# Mutating a minibinder against a helix-turn-helix protein

The surface this binder covers is a patchwork of helix, strand and loop, where hydrophobic side chains lie among basic residues and backbone groups available for hydrogen bonding. It belongs to a helix-turn-helix domain-containing protein from Chroococcales, and the sequence may represent a single domain.

Target sequence: MPKSLTTSEPNILRPEDFDPPLKRKEPSLPGYWTLKEIATELNISFRRVGYDITGYPQKNIEPSLKAFKVGPIFLVSDENALEYIKRYRERKKS

Starting binder, 70 residues: MDEEEELDELEPLEEKVEPPIQILIKLLENGKIEEASKFIEKLEKVLTDEELEALQDAAEKALIKYLRKR

Here is the predicted structure of the unmutated complex.
Amino acid sequence: MPKSLTTSEPNILRPEDFDPPLKRKEPSLPGYWTLKEIATELNISFRRVGYDITGYPQKNIEPSLKAFKVGPIFLVSDENALEYIKRYRERKKS
Amino acid sequence: MDEEEELDELEPLEEKVEPPIQILIKLLENGKIEEASKFIEKLEKVLTDEELEALQDAAEKALIKYLRKR
Repeated sequence: MPKSLTTSEPNILRPEDFDPPLKRKEPSLPGYWTLKEIATELNISFRRVGYDITGYPQKNIEPSLKAFKVGPIFLVSDENALEYIKRYRERKKS
Repeated sequence: MDEEEELDELEPLEEKVEPPIQILIKLLENGKIEEASKFIEKLEKVLTDEELEALQDAAEKALIKYLRKR
């Protein structure tokens, strides 16, 4: 099959791929991360993570983190959360 | 005069008002998801970042608890 069914996201991260290790031991909701969980891993505020979800045009922040809004909160899939954490940590280390 | 009279003392009057967190938790525990969202939206205009983080943390816990029992 020439279409190479690798149309999924190319970089599938696992919790064990992280150095330093992730702090979350058990998910609050399997398959997802809450903003609190993500903010804790990065030592940043809920608001900062939220801006990456919704964008904040007045501060030139474009949406870069896909999430699902459920009522008053956001839930981020494992894949999107791990990619976001990895990218954010690499930026902080510069 | 009654200097506020209150000589009665320092009662923690402010604590008579139910905290926003408790209101939010009650809304979410009763499945009033949209009301909870609107409640938080109104508070975002007047609360500090620390207070909003506390509300969001409580909302996450309460909503997830509600979702897991369905």

All structures and changes in binding described here are computed, and none is measured. Each step makes one mutation in the binder and compares the result with the parent, meaning the best design so far.

## Step 1: Glu53 to Gln

Q: What is the expected affinity change for the Glu53 to Gln variant?

A: A decrease. On the binder's fourth helix, Glu53 lies against target Ser45 and Phe46 and hydrogen-bonds to the Phe46 backbone. The glutamine variant has no reliable pose. Glutamine is similar in size, so the lost charge is the likely cause.

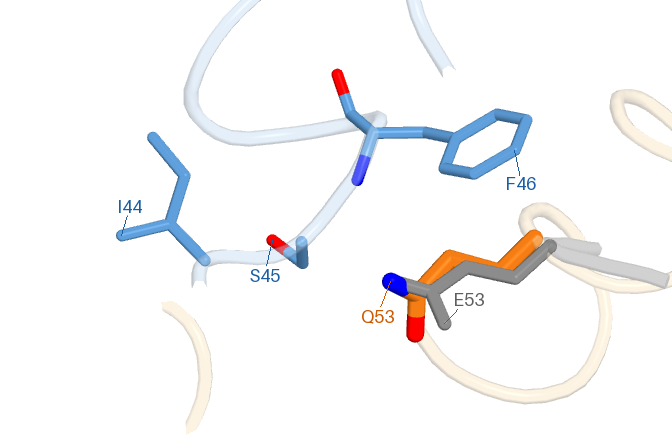
Glu53 to Gln near target Ser45 and Phe46, with the old side chain gray, the new one orange and target residues blue. Here and below, any dashes link polar atoms that lie close in one sampled model; a bond that most other predictions lack is treated as absent in the text.

## Step 2: Gln56 to Tyr

Q: Is Gln56 to Tyr a predicted gain, loss or neutral change for binding?

A: Neutral. Both side chains rest on target Phe46 from the fourth helix. Pairing two aromatic rings can help, but here it apparently adds nothing over glutamine.

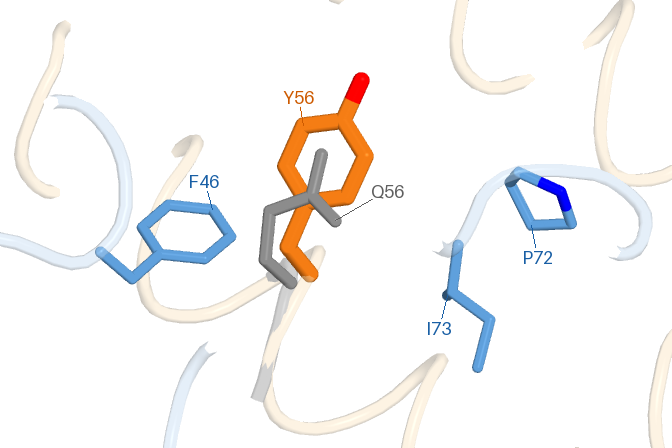
Gln56 to Tyr, with target Phe46, Pro72 and Ile73.

## Step 3: Glu60 to Asn

Q: Would Glu60 to Asn strengthen the binder's modelled grip?

A: No, it weakens it greatly. Glu60, on the fourth helix, touches target Thr34, Phe46 and Ile73 and hydrogen-bonds to Thr34 and the backbone of Leu35 and Lys36. With asparagine, no dependable complex emerges. A shorter, neutral side chain probably cannot replace a carboxylate reaching toward backbone amides.

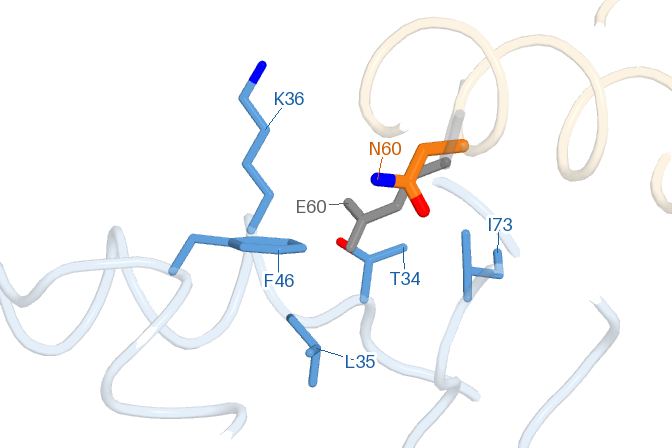
Glu60 to Asn, with target Thr34, Leu35, Lys36, Phe46 and Ile73.

## Step 4: Asp57 to Gln

Q: Briefly, what does Asp57 to Gln do to predicted binding?

A: It improves it greatly. This fourth-helix position trades a salt bridge with target Lys36 for packing on target Phe46. Binder Glu53 gains contact with target Arg47, including a backbone hydrogen bond, while binder Glu60 gains target Leu35 and loses Phe46. The longer, neutral side chain may seat the helix better than the salt bridge does. This variant becomes the parent.

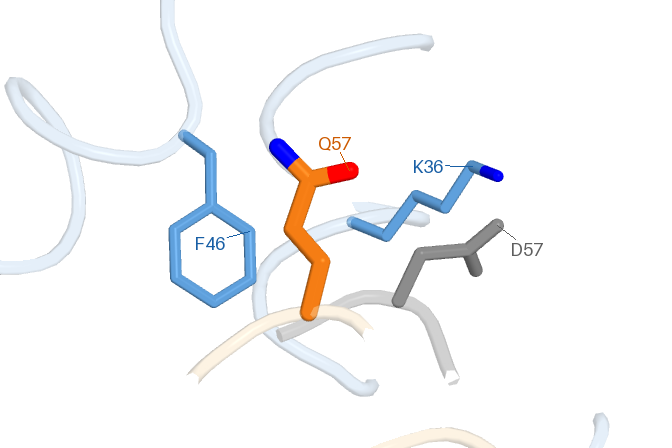
Asp57 to Gln, with target Lys36 and Phe46.

## Step 5: Ser37 to Gly

Q: Claim: the Ser37 to Gly variant is a better predicted binder than the parent. Agree or disagree?

A: Agree. Ser37, on the third helix, hydrogen-bonds to the backbone of target Gly71, whereas glycine only grazes Gly71 and Pro72. Binder Ile33 now meets target Val70, and binder Ala36 meets Pro72. The hydroxyl may fit poorly against this loop despite its hydrogen bond. The mutation is carried forward.

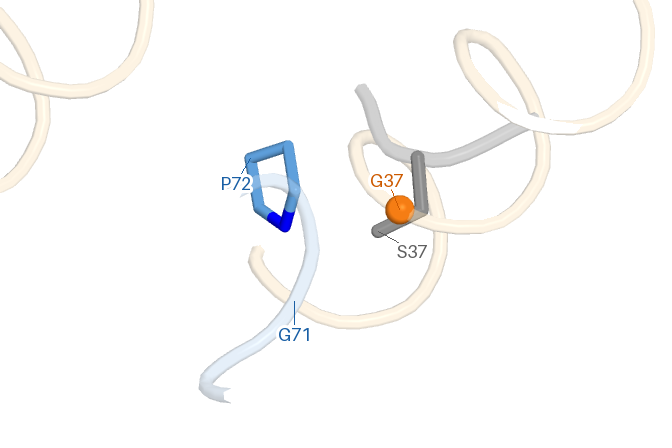
Ser37 to Gly, with target Gly71 and Pro72.

## Step 6: Leu67 to Met

Q: Is computed binding tighter or looser after Leu67 to Met?

A: Looser. Both residues touch target Leu29 from late in the fourth helix, so contacts alone do not explain it. Flexible, unbranched methionine may fit less snugly.

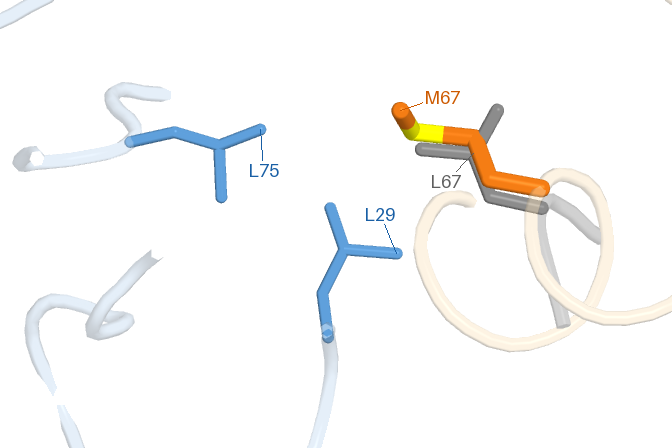
Leu67 to Met, with target Leu29 and Leu75.

## Step 7: Glu60 to Trp

Q: How is affinity expected to change with Glu60 to Trp?

A: It falls sharply. In the parent, Glu60 nestles among target Thr34, Leu35, Phe46 and Ile73 and bonds to the Leu35 and Lys36 backbone. Tryptophan, like asparagine, leaves the pose uncertain. The site seems to need both glutamate's shape and its carboxylate.

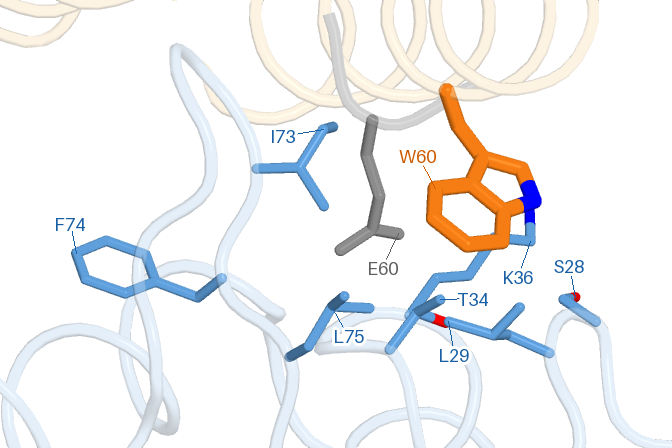
Glu60 to Trp, with target residues including Thr34, Lys36 and Ile73.

## Step 8: Ala36 to Arg

Q: For predicted binding, is Ala36 to Arg a gain, a loss or neutral?

A: A large loss. The methyl group of Ala36, on the third helix, sits against target Pro72. The arginine variant cannot be placed with confidence, probably because a long side chain has no room there.

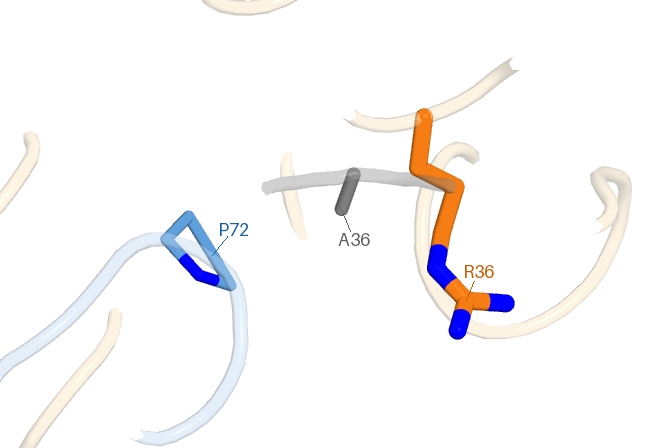
Ala36 to Arg near target Pro72, with the variant laid onto the parent's pose.

## Step 9: Leu67 to Val

Q: Would Leu67 to Val be expected to strengthen the hold on the target?

A: No, it weakens it considerably. Valine still touches target Leu29, but it is shorter and less favorable in a helix. Together with methionine, this suggests that leucine's particular shape matters more than hydrophobicity alone.

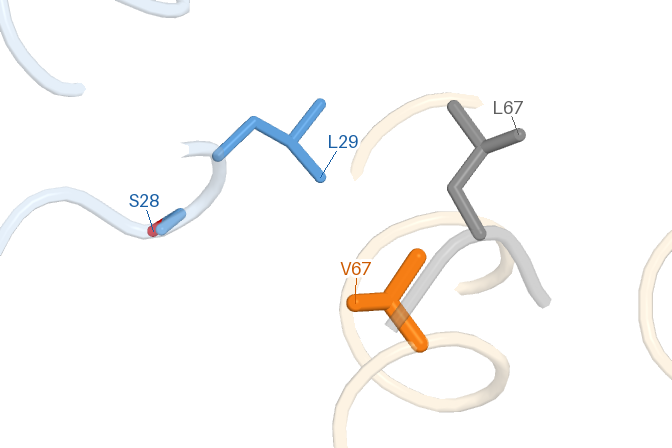
Leu67 to Val, with target Ser28 and Leu29.

## Step 10: Arg70 to Gln

Q: In brief, how does Arg70 to Gln affect modelled binding?

A: It improves it. Neither residue makes lasting contact with the target from the binder's C-terminal loop, so contacts offer no explanation. Removing a positive charge might help against a target with many basic residues, but that is conjecture. This variant is the new parent.

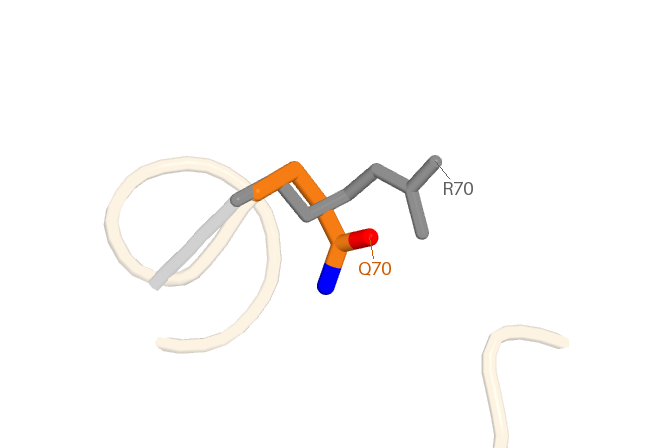
Arg70 to Gln, with no target residue near enough to draw.

## Step 11: Asp49 to Leu

Q: Claim: Asp49 to Leu gives better predicted binding than the parent. Agree or disagree?

A: Disagree; it is worse. Asp49, early in the fourth helix, forms a salt bridge with target Arg47 in the starting design but now hydrogen-bonds to target Tyr51 and Tyr56. Leucine only brushes Arg47 and Tyr51. It cannot accept hydrogen bonds, which likely accounts for the loss.

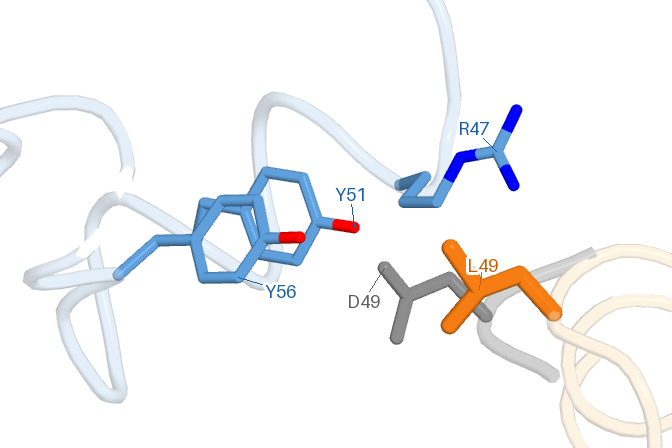
Asp49 to Leu, with target Arg47, Tyr51 and Tyr56.

## Step 12: Leu43 to Ala

Q: Is predicted binding tighter or looser after Leu43 to Ala?

A: Neither, really. This third-helix position has no persistent target contact with either residue, and the binder seems to tolerate the smaller one. The parent keeps leucine.

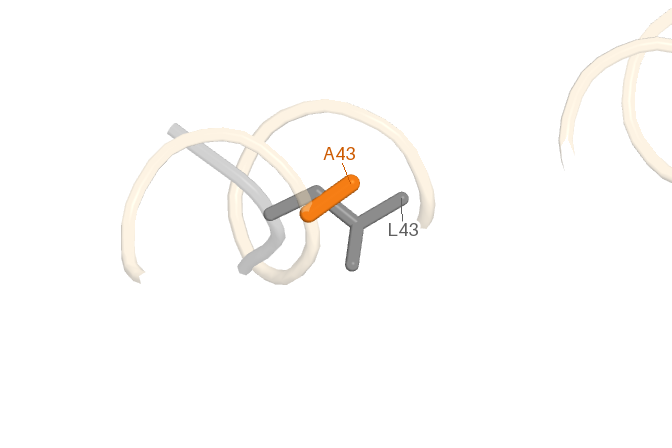
Leu43 to Ala, with no target residue close enough to show.

## Step 13: Ile33 to Leu

Q: What affinity change is expected from Ile33 to Leu?

A: A large decrease. Ile33, on the third helix, leans on target Val70. Leucine only skims Val70, Gly71 and Pro72, and binder Asp49 loses its hydrogen bond to target Tyr51. Moving the side chain's branch point may spoil the local fit and shift the binder.

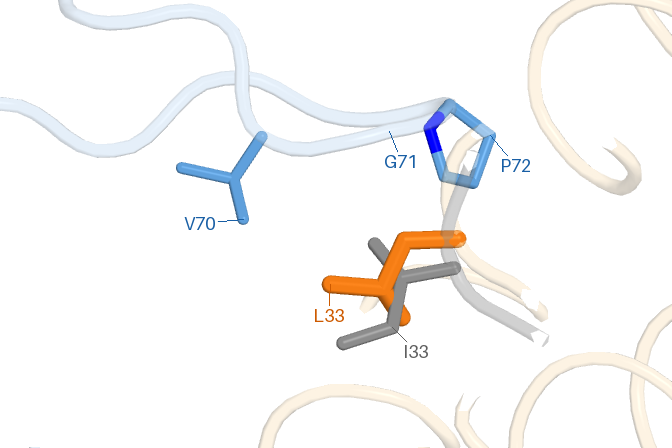
Ile33 to Leu, with target Val70, Gly71 and Pro72.

## Step 14: Ala36 to Phe

Q: Does Ala36 to Phe count as a gain, a loss or neutral for computed binding?

A: A large loss. Alanine's contact with target Pro72 gives way to an unresolved pose. Since a charged chain and a hydrophobic ring fare alike here, size is the probable obstacle.

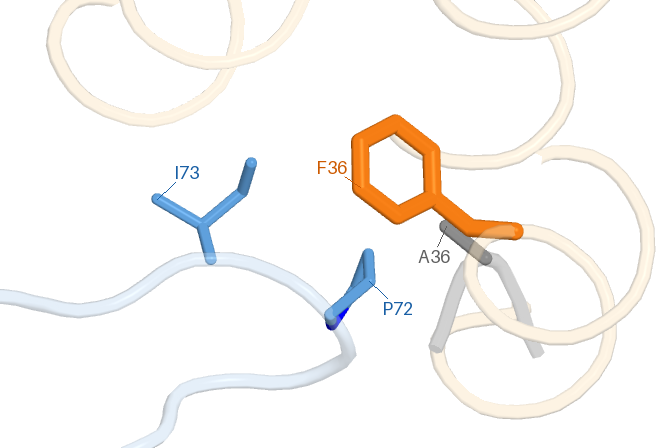
Ala36 to Phe, with target Pro72 and Ile73.

## Step 15: Gly37 to Ala

Q: Would Gly37 to Ala strengthen the predicted grip?

A: No, it stays roughly where it is. Alanine turns a glancing contact with target Gly71 and Pro72 into real packing, while binder Ile33 loses target Val70. The two changes may cancel. The earlier gain here thus seems to owe more to removing serine's hydroxyl than to glycine itself. Glycine stays.

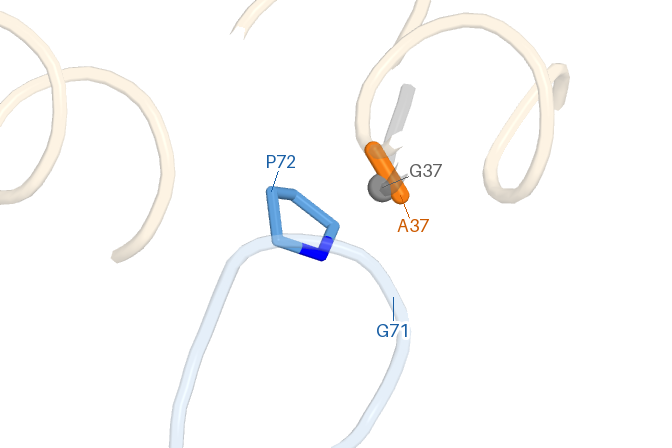
Gly37 to Ala, with target Gly71 and Pro72.

## Step 16: Glu44 to Gln

Q: Briefly, what is the predicted effect of Glu44 to Gln on binding?

A: Essentially none. Neither residue holds a steady target contact from the third helix. A salt bridge appears between binder Glu41 and target Lys69, but such pairs often contribute little when exposed to water.

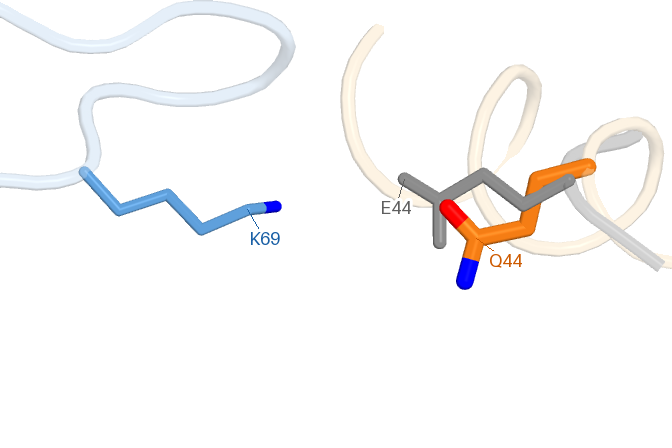
Glu44 to Gln, with target Lys69.

## Step 17: Leu24 to Phe

Q: Claim: the Leu24 to Phe variant is expected to outperform the parent. Agree or disagree?

A: Disagree; its predicted binding is far worse. Leu24, on the second helix, only just reaches target Pro72, and the phenylalanine variant has no trustworthy pose. The ring may crowd the proline or disturb the binder's own packing.

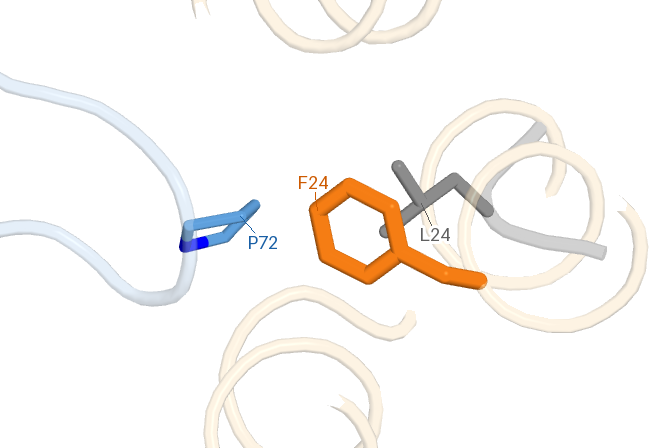
Leu24 to Phe near target Pro72, with the variant superimposed on the parent's pose.

## Step 18: Gln57 to Trp

Q: Is modelled binding tighter or looser after Gln57 to Trp?

A: Much looser. Glutamine lies on target Phe46, whereas tryptophan lies on target Lys36. Hydrogen bonds vanish between binder Glu60 and the Lys36 backbone, and between binder Asp49 and target Tyr51. The bulky ring plausibly displaces the fourth helix.

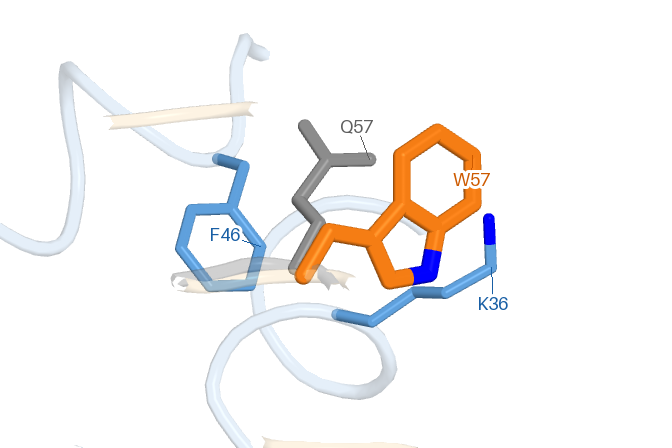
Gln57 to Trp, with target Lys36 and Phe46.

## Step 19: Gln56 to Trp

Q: What is the expected change in affinity for Gln56 to Trp?

A: A large decrease. Tryptophan touches target Phe46 just as glutamine does, so the contacts leave this unexplained. Tyrosine is tolerated in an earlier parent, which suggests that the site accommodates one ring but not the wider indole.

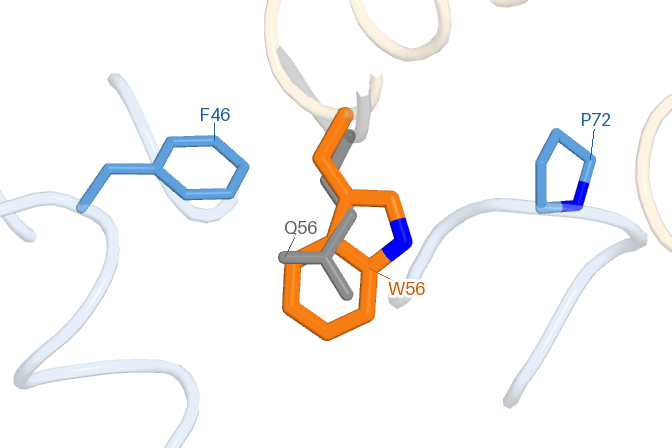
Gln56 to Trp, with target Phe46 and Pro72.

## The final design

The best design comes from step 10 and carries Asp57 to Gln, Ser37 to Gly and Arg70 to Gln. It is predicted to bind far better than the starting design, with a confidently modelled interface.

Final sequence: MDEEEELDELEPLEEKVEPPIQILIKLLENGKIEEAGKFIEKLEKVLTDEELEALQQAAEKALIKYLRKQ

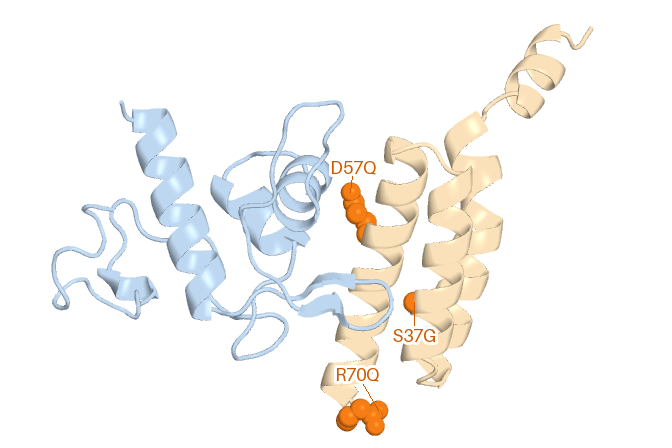
The final complex, with the target pale blue, the binder pale orange and side chains that differ from the start shown as orange spheres.

## What this target wants from a binder

The predictions favor a polar anchor along the binder's fourth helix: Glu60 against the backbone of target Leu35 and Lys36, Glu53 at target Phe46 and Arg47, and Asp49 bonding to target Tyr51 and Tyr56. Beside Phe46, they favor glutamine at binder position 57 and accept glutamine or tyrosine at 56.

Around target Val70, Gly71 and Pro72, they favor a close fit from the binder: isoleucine at 33, alanine at 36, glycine or alanine at 37, and leucine at 24. Binder Leu67 suits target Leu29, and glutamine is preferred to arginine at the binder's C-terminus. Binder Leu28, Ile40, Ala59, Leu63, Ile64 and Arg68 also contact the target but remain untested, while positions 43 and 44 tolerate the mutations tried.

The predictions argue against removing the anchoring carboxylates, adding bulk near target Pro72, or placing tryptophan at binder positions 56, 57 or 60. Even conservative hydrophobic swaps at 33 and 67 are costly in the models, so side-chain shape deserves as much attention as chemical class.